# Mutations in a minibinder against lumazine synthase

The binder covers a helix, an exposed β-strand edge and the loop between them on a gammaproteobacterial 6,7-dimethyl-8-ribityllumazine synthase, an enzyme of riboflavin biosynthesis.

Target sequence: MNDAPDFKDCFNNIAKKKILIVSTTWNKDLLSPLMDVITKTANDHKVDHEISFCPGSLELAASIIRAKPDQYDGVLAIGLVIRGDTPHFKLVSKQSFQDLASVALEFHSTPLINGVLTVDNKVQAEERINPEKMNKGKEFIESLFQMMSS

Starting binder, 66 residues: SNSNKSVLYSAELETKDGIKAKIPQFFVDDPDATDEELEKKALKMLGLKKSEVKDGVKIEKIGFNQ

Folding the sequences together gives this model.
């Protein structure tokens, strides 16, 4: 008998709520398994979802604002910044986080999860993304569901 | 991105369980992509199987990147 609460049972009143997922096209092949977990988890919980794309992590905040995030019950920003890919790693990472925090403060009634991964190399990216390892996609979407729960 | 022949689509669907899922804009680099190929791509991106969808995937061509 399984009397222990299923994690799905911990998200009250999220079915039929609507989320916006904005994901980067930069590093999309590496991000694909993470996006698969996110979409599957949204489907498992019967949450309506919209997926939009933008070029890179610096464009996430503006893309969210243009989509009018207050029309959604939750917003998830997804990106991947790898130190070896850009000489501007620190600037991209910092500015992306600052801009997303500004969106979250401006639209404070709509939960926003910052799902931008910042890593030193592709091996670290894959370890964070892999559903059998760190599985950050599940962490991101479940954190969003917790904030959306009533 | 490829400087020629990318076509911009939208995809929208509802599942038999009542989930609404949408991709407002996505590029396909093959201008001759079939409706079946477009449907398969949209379903994969939304994390759904064709058997779960009510009345098919609504796909609309909305532009191209030339």
């Amino acid at each position: 008998m399984n009397d222990a609460p299923d994690f799905k049972d911990c998200f009250n009143n999220i079915a039929k709520k609507k989320i916006l997922i904005v994901s980067t096209t930069w590093n999309k092949d590496l991000l694909s398994p993470l996006m698969d977990v996110i979409t599957k988890t949204a489907n498992d919980h019967k949450v309506d979802h919209e997926i939009s794309f933008c070029p890179g992590s610096l464009e996430l905040a503006a893309s969210i604002i243009r989509a009018k995030p207050d029309q959604y019950d939750g917003v998830l920003a997804i990106g991947l910044v790898i130190r070896g890919d850009t000489p501007h790693f620190k600037l991209v990472s910092k500015q992306s986080f600052q801009d997303l925090a500004s969106v979250a403060l401006e639209f404070h009634s709509t939960p926003l999860i910052n799902g931008v991964l910042t890593v030193d190399n592709k091996v670290q990216a894959e370890e964070r993304i892999n559903p059998e390892k760190m599985n950050k996609g599940k962490e991101f979407i479940e954190s969003l569901f917790q904030m959306m729960s009533s | 991105s490829n400087s020629n022949k990318s076509v911009l689509y939208s995809a929208e669907l509802e599942t038999k369980d009542g989930i609404k899922a949408k991709i407002p804009q996505f590029f396909v680099d093959d201008p001759d992509a079939t409706d079946e190929e477009l449907e398969k791509k949209a379903l994969k991106m939304l994390g759904l199987k064709k058997s779960e969808v009510k009345d098919g995937v609504k796909i609309e061509k909305i532009g191209f990147n030339q």

In the starting design, the binder's second strand pairs with target H49 and I51, while the end of its helix meets the target helix around N43. Each mutant is compared with the template, the best design up to that point. All structures and effects are computed, and none has been confirmed by experiment.

## I19K

I19K is predicted to impair binding severely. Binder I19, in the second strand, rests against target N43 and K46, and with lysine there the model finds no reliable complex. Replacing a hydrophobic contact with a positive charge beside target K46 is the likely cost.

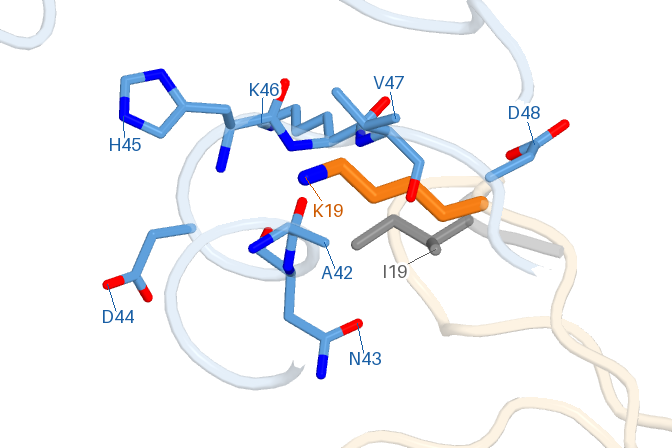
I19K laid onto the template's pose near target N43 and K46, with the old side chain gray, the new one orange and target residues blue. Dashes in these pictures mark polar contacts in a single prediction; only those that persist from model to model count as bonds in the text.

## P24T/G47S

This pair is expected to help, and becomes the template. Binder loop residue P24 only leans on target E50. Threonine hydrogen-bonds to E50, touches target S52 and pairs with the target I51 backbone, plausibly through the amide hydrogen that proline lacks.

Just past the binder helix, S47 keeps glycine's backbone bond to target N43, adds a hydrogen bond to target T39, and lies against T39 and K40. Binder Q25 gains a bond to the target F53 backbone, while binder L46 loses one to target H49. This comparison cannot apportion the credit.

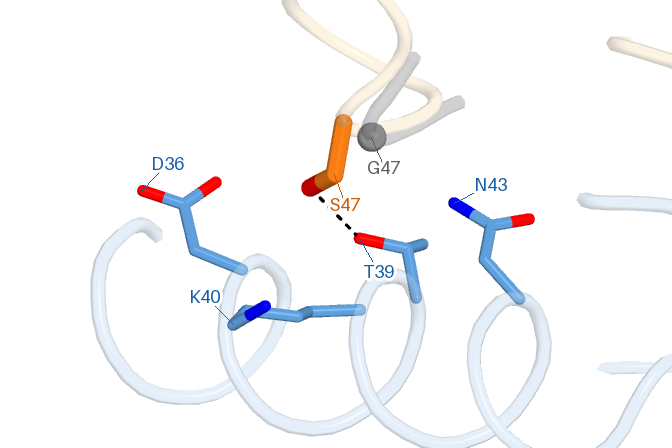
G47S beside target D36, T39, K40 and N43.

## I23R/L48A

The model makes I23R/L48A far less likely to bind, and cannot place it with confidence. Binder strand residue I23 grazes target I51 and F53, and binder loop residue L48 rests on target N43. Either a charge near hydrophobic groups or the loss of leucine's bulk could be responsible.

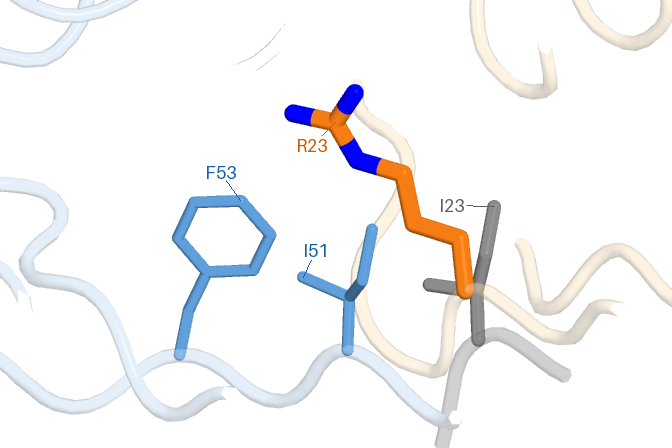
I23R near target I51 and F53.

## I19D

I19D is expected to be a much weaker binder, with no dependable placement. Aspartate could in principle pair with target K46, yet it fails as lysine does. Binder position 19 therefore seems to need nonpolar contact with target N43 and K46 more than a complementary charge.

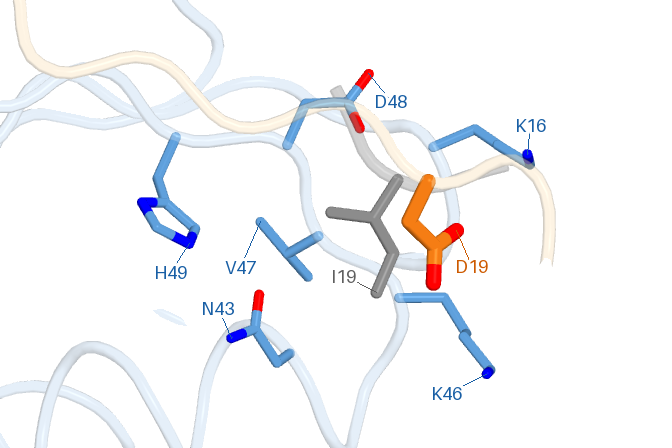
I19D near target N43, K46 and D48.

## A21E/L46A

A large loss of binding is predicted for A21E/L46A, whose position on the target becomes uncertain. Binder strand residue A21 sits against target H49, while binder helix residue L46 touches target I51 and bonds to target N43 through its backbone. Glutamate may crowd the interface and alanine may leave a cavity, but the effects are not separated.

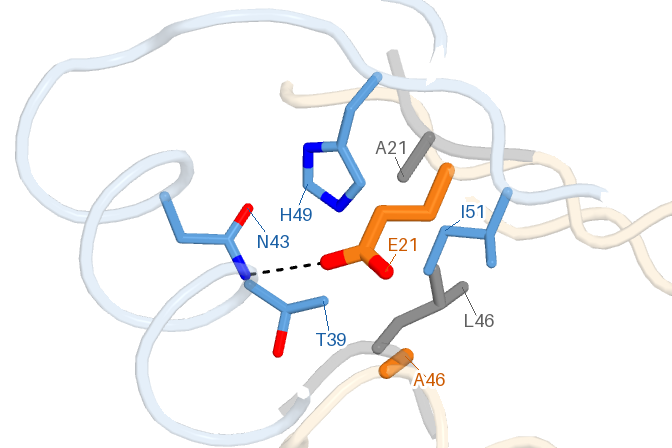
A21E/L46A near target T39, N43, H49 and I51.

## K20N/T24Y

K20N/T24Y is expected to hurt badly, and yields no trustworthy complex. Binder K20 lies along target D48 and makes backbone bonds to D48 and H49; binder T24 engages target E50, I51 and S52. Asparagine removes a positive charge near an acid and favors strands less, while tyrosine adds considerable bulk. Either might disturb the pairing.

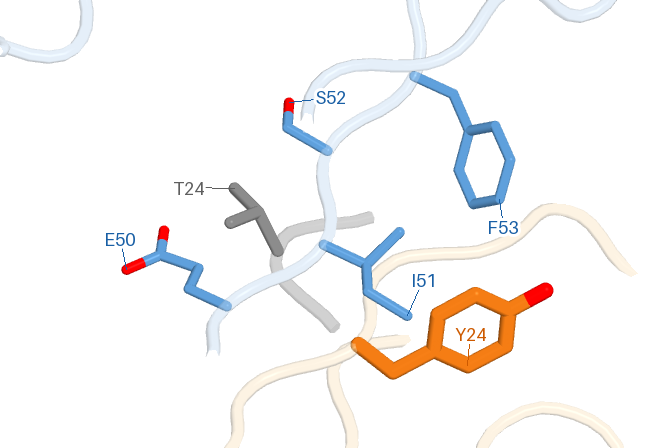
T24Y laid onto the template's pose beside target E50, I51, S52 and F53.

## Q25R

Q25R leaves predicted binding about the same, and is not retained. Arginine in this binder loop keeps glutamine's hydrogen bond to the target F53 backbone, suggesting that either long polar side chain serves. Binder T24 switches its hydrogen bond from target E50 to S52 and no longer nestles against S52.

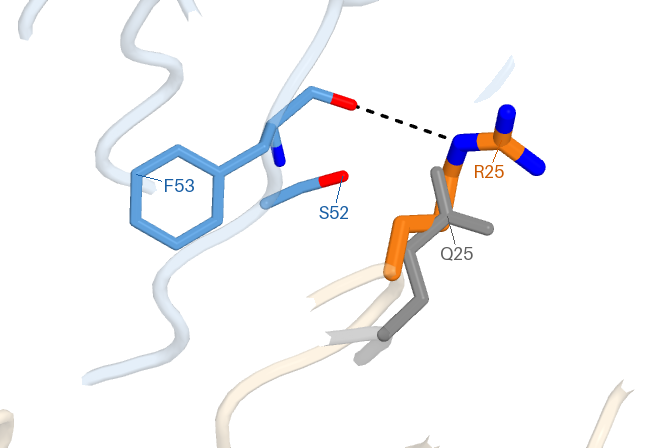
Q25R beside target S52 and F53.

## A21D/S47Q

This mutant is much less likely to bind, by the model, which cannot settle on a complex. Aspartate brings charge and poor strand propensity where binder A21 meets target H49. Glutamine may be too long to reproduce the fit of binder S47 against target T39 and K40. Neither mutation can be blamed individually.

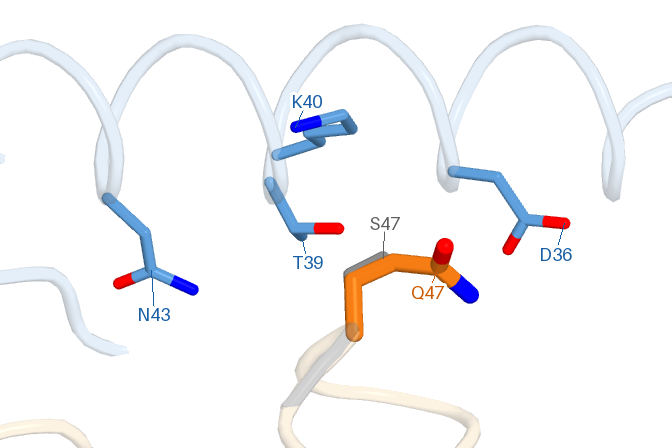
S47Q near target T39, K40 and N43.

## I23Y

I23Y is predicted to impair binding greatly. Tyrosine presses against target I51 and F53, which binder I23 only brushes, but binder Q25 loses its bond to the F53 backbone. The ring may displace the neighboring binder loop, although the contacts hardly explain so large a drop.

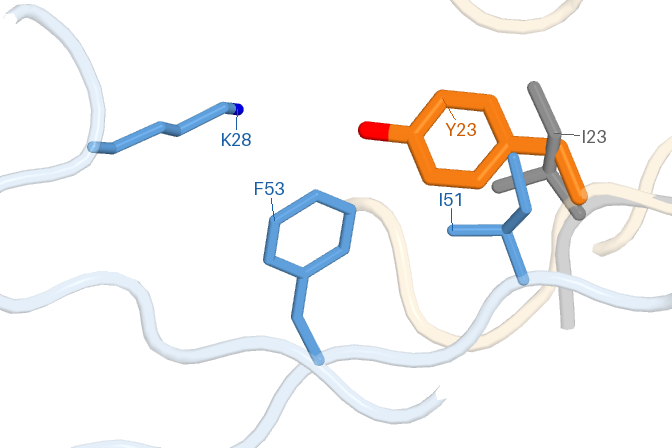
I23Y near target K28, I51 and F53.

## K22E

K22E is expected to be a weaker binder. This binder strand position keeps its backbone pairing with target H49 and I51 and still lies against target E50. The side chain now shares E50's negative charge, so repulsion is the probable cause.

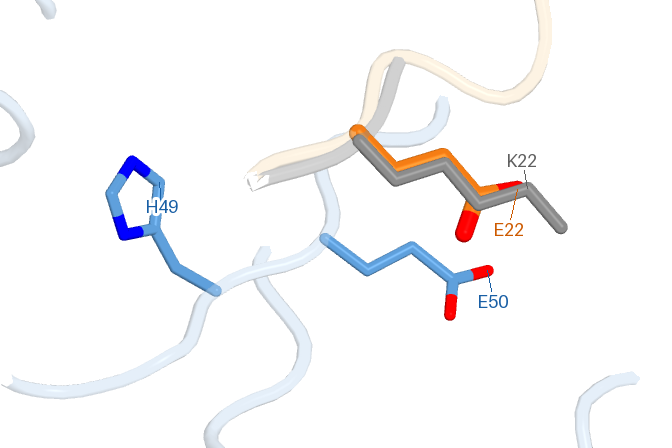
K22E beside target H49 and E50.

## S47G

Reverting binder S47 to glycine is expected to hurt. The backbone bond to target N43 survives, but the hydrogen bond to target T39 and the contact with T39 and K40 disappear. A salt bridge from binder K44 to target D36 and a backbone bond from binder L46 to target H49 return, apparently without compensating. This isolates a contribution from serine, which stays in the template.

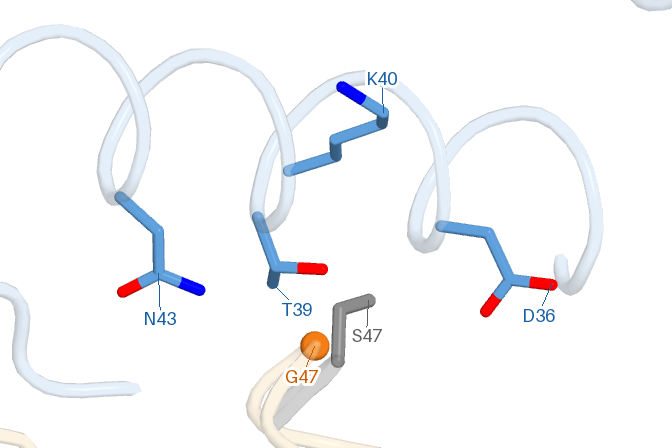
S47G beside target D36, T39, K40 and N43.

## L48K

Predicted binding falls sharply with L48K. Binder L48 rests on target N43, whereas lysine only skims target T39, N43 and H49, and binder L46 loses its backbone bond to N43. Farther away, binder I23 gains contact with target F53, and binder T24 moves its hydrogen bond from target E50 to S52. Leucine probably helps seat the end of the binder helix.

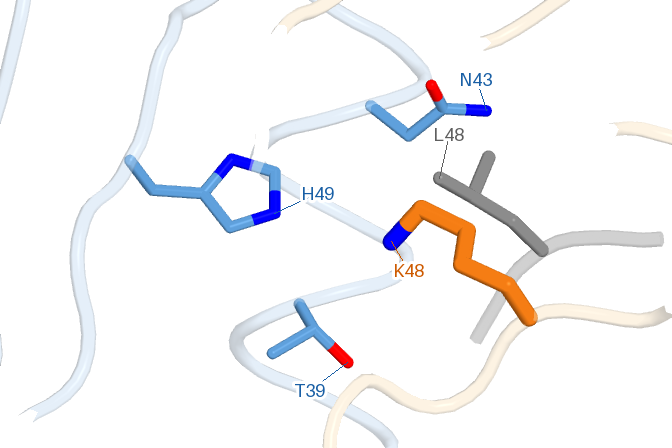
L48K near target T39, N43 and H49.

## K22P

The model rates K22P far less likely to bind and gives it no reliable position. Binder K22 pairs through its backbone with target H49 and I51. Proline has no amide hydrogen and distorts strands, so it presumably breaks the pairing that even glutamate preserves.

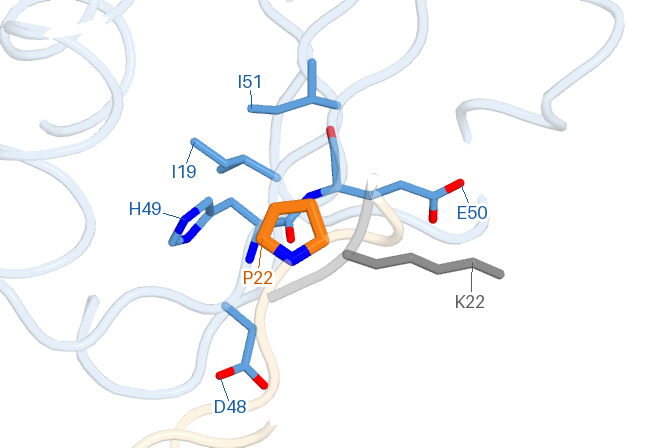
K22P laid onto the template's pose near target H49, E50 and I51.

## I19L

I19L is predicted to improve binding, and joins P24T/G47S in the template. Leucine keeps isoleucine's contacts with target N43 and K46 and also reaches target V47 and H49. Unlike lysine or aspartate it remains nonpolar, and its branch point farther from the backbone seems to fit this niche better.

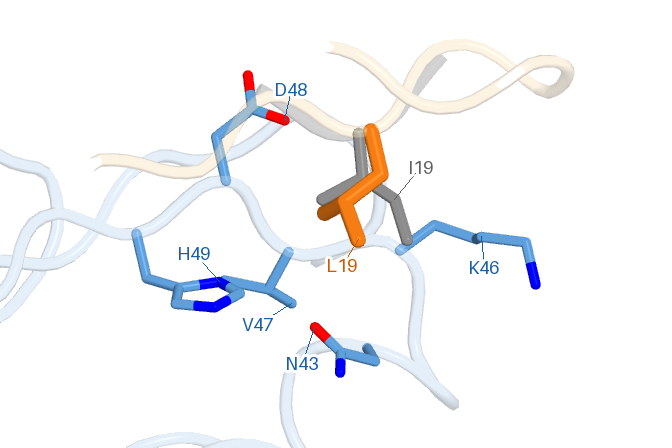
I19L among target N43, K46, V47 and H49.

## D17E

D17E is expected to make little difference, so aspartate stays. Either acid in this binder loop forms a salt bridge with target K46, although glutamate no longer lies snugly against it. Binder G18 gains a backbone bond to target K16. Side-chain length appears to matter little here.

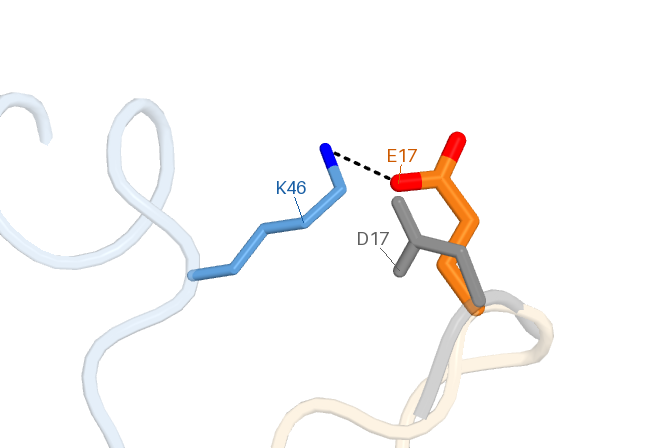
D17E beside target K46.

## L46Y/F64V

L46Y/F64V is expected to be a far weaker binder, and cannot be docked with confidence. Binder L46 bonds through its backbone to target N43, and tyrosine may be too large to hold that position. Binder F64, in the fourth strand, has no steady target contact, so valine would presumably act through the binder's fold. The cause remains unassigned.

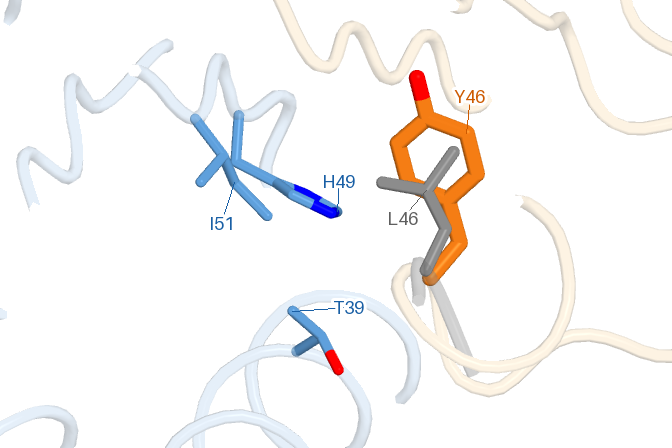
L46Y near target T39, H49 and I51.

## T24H

The model makes T24H more likely to bind, and it is carried forward. In the current template, binder T24 touches target E50 and, besides pairing with target I51, makes a further bond to its backbone. Histidine gives up that extra bond but keeps the pairing, hydrogen-bonds to E50, and spreads over target E50, I51 and S52. Its compact polar ring plausibly combines coverage with a donor for the acid.

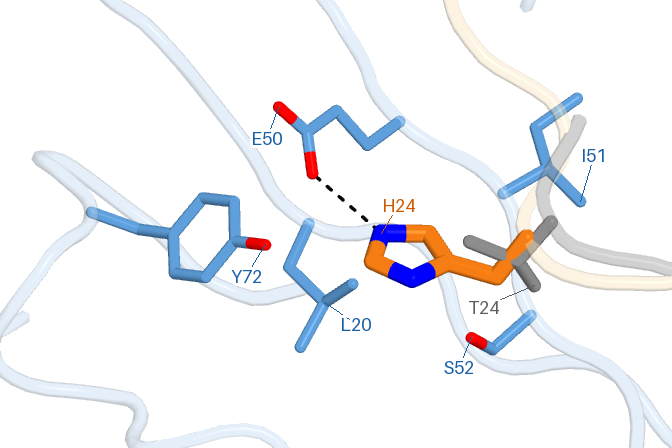
T24H beside target E50, I51 and S52.

## What the predictions favor

The best design carries I19L/P24H/G47S relative to the start. It is expected to be a much stronger binder, and its interface is modelled with confidence.

Final binder: SNSNKSVLYSAELETKDGLKAKIHQFFVDDPDATDEELEKKALKMLSLKKSEVKDGVKIEKIGFNQ

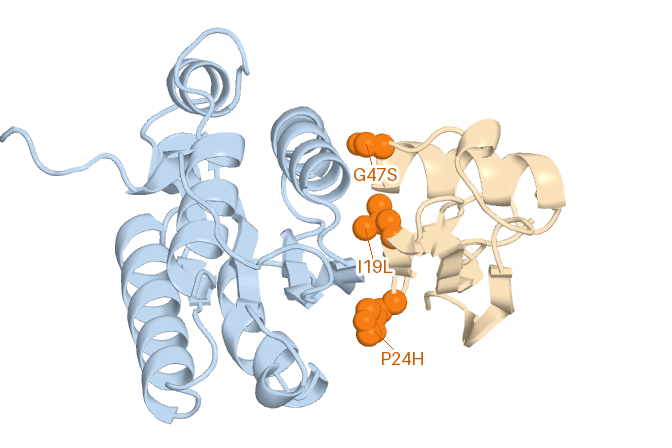
The final complex, with the target pale blue, the binder pale orange and side chains that differ from the start as orange spheres.

The predictions favor an intact strand pairing from binder positions 20, 22 and 24 to target H49 and I51. Around target E50, they prefer lysine to glutamate at binder 22, and histidine to threonine at binder 24. Binder 25 accepts glutamine or arginine for bonding to the target F53 backbone, and binder 17 accepts either acid opposite target K46.

Near the target helix, they favor leucine at binder 19 and 48, flanking target N43, and serine at binder 47 for bonding to target T39. Binder M45 stays against target F53, though it is never varied.

The changes to avoid are charge at binder 19, lysine at 48, an acid or proline at 22, and tyrosine at 23. Keeping binder K20, A21 and L46 is prudent, although the evidence there comes only from double mutants.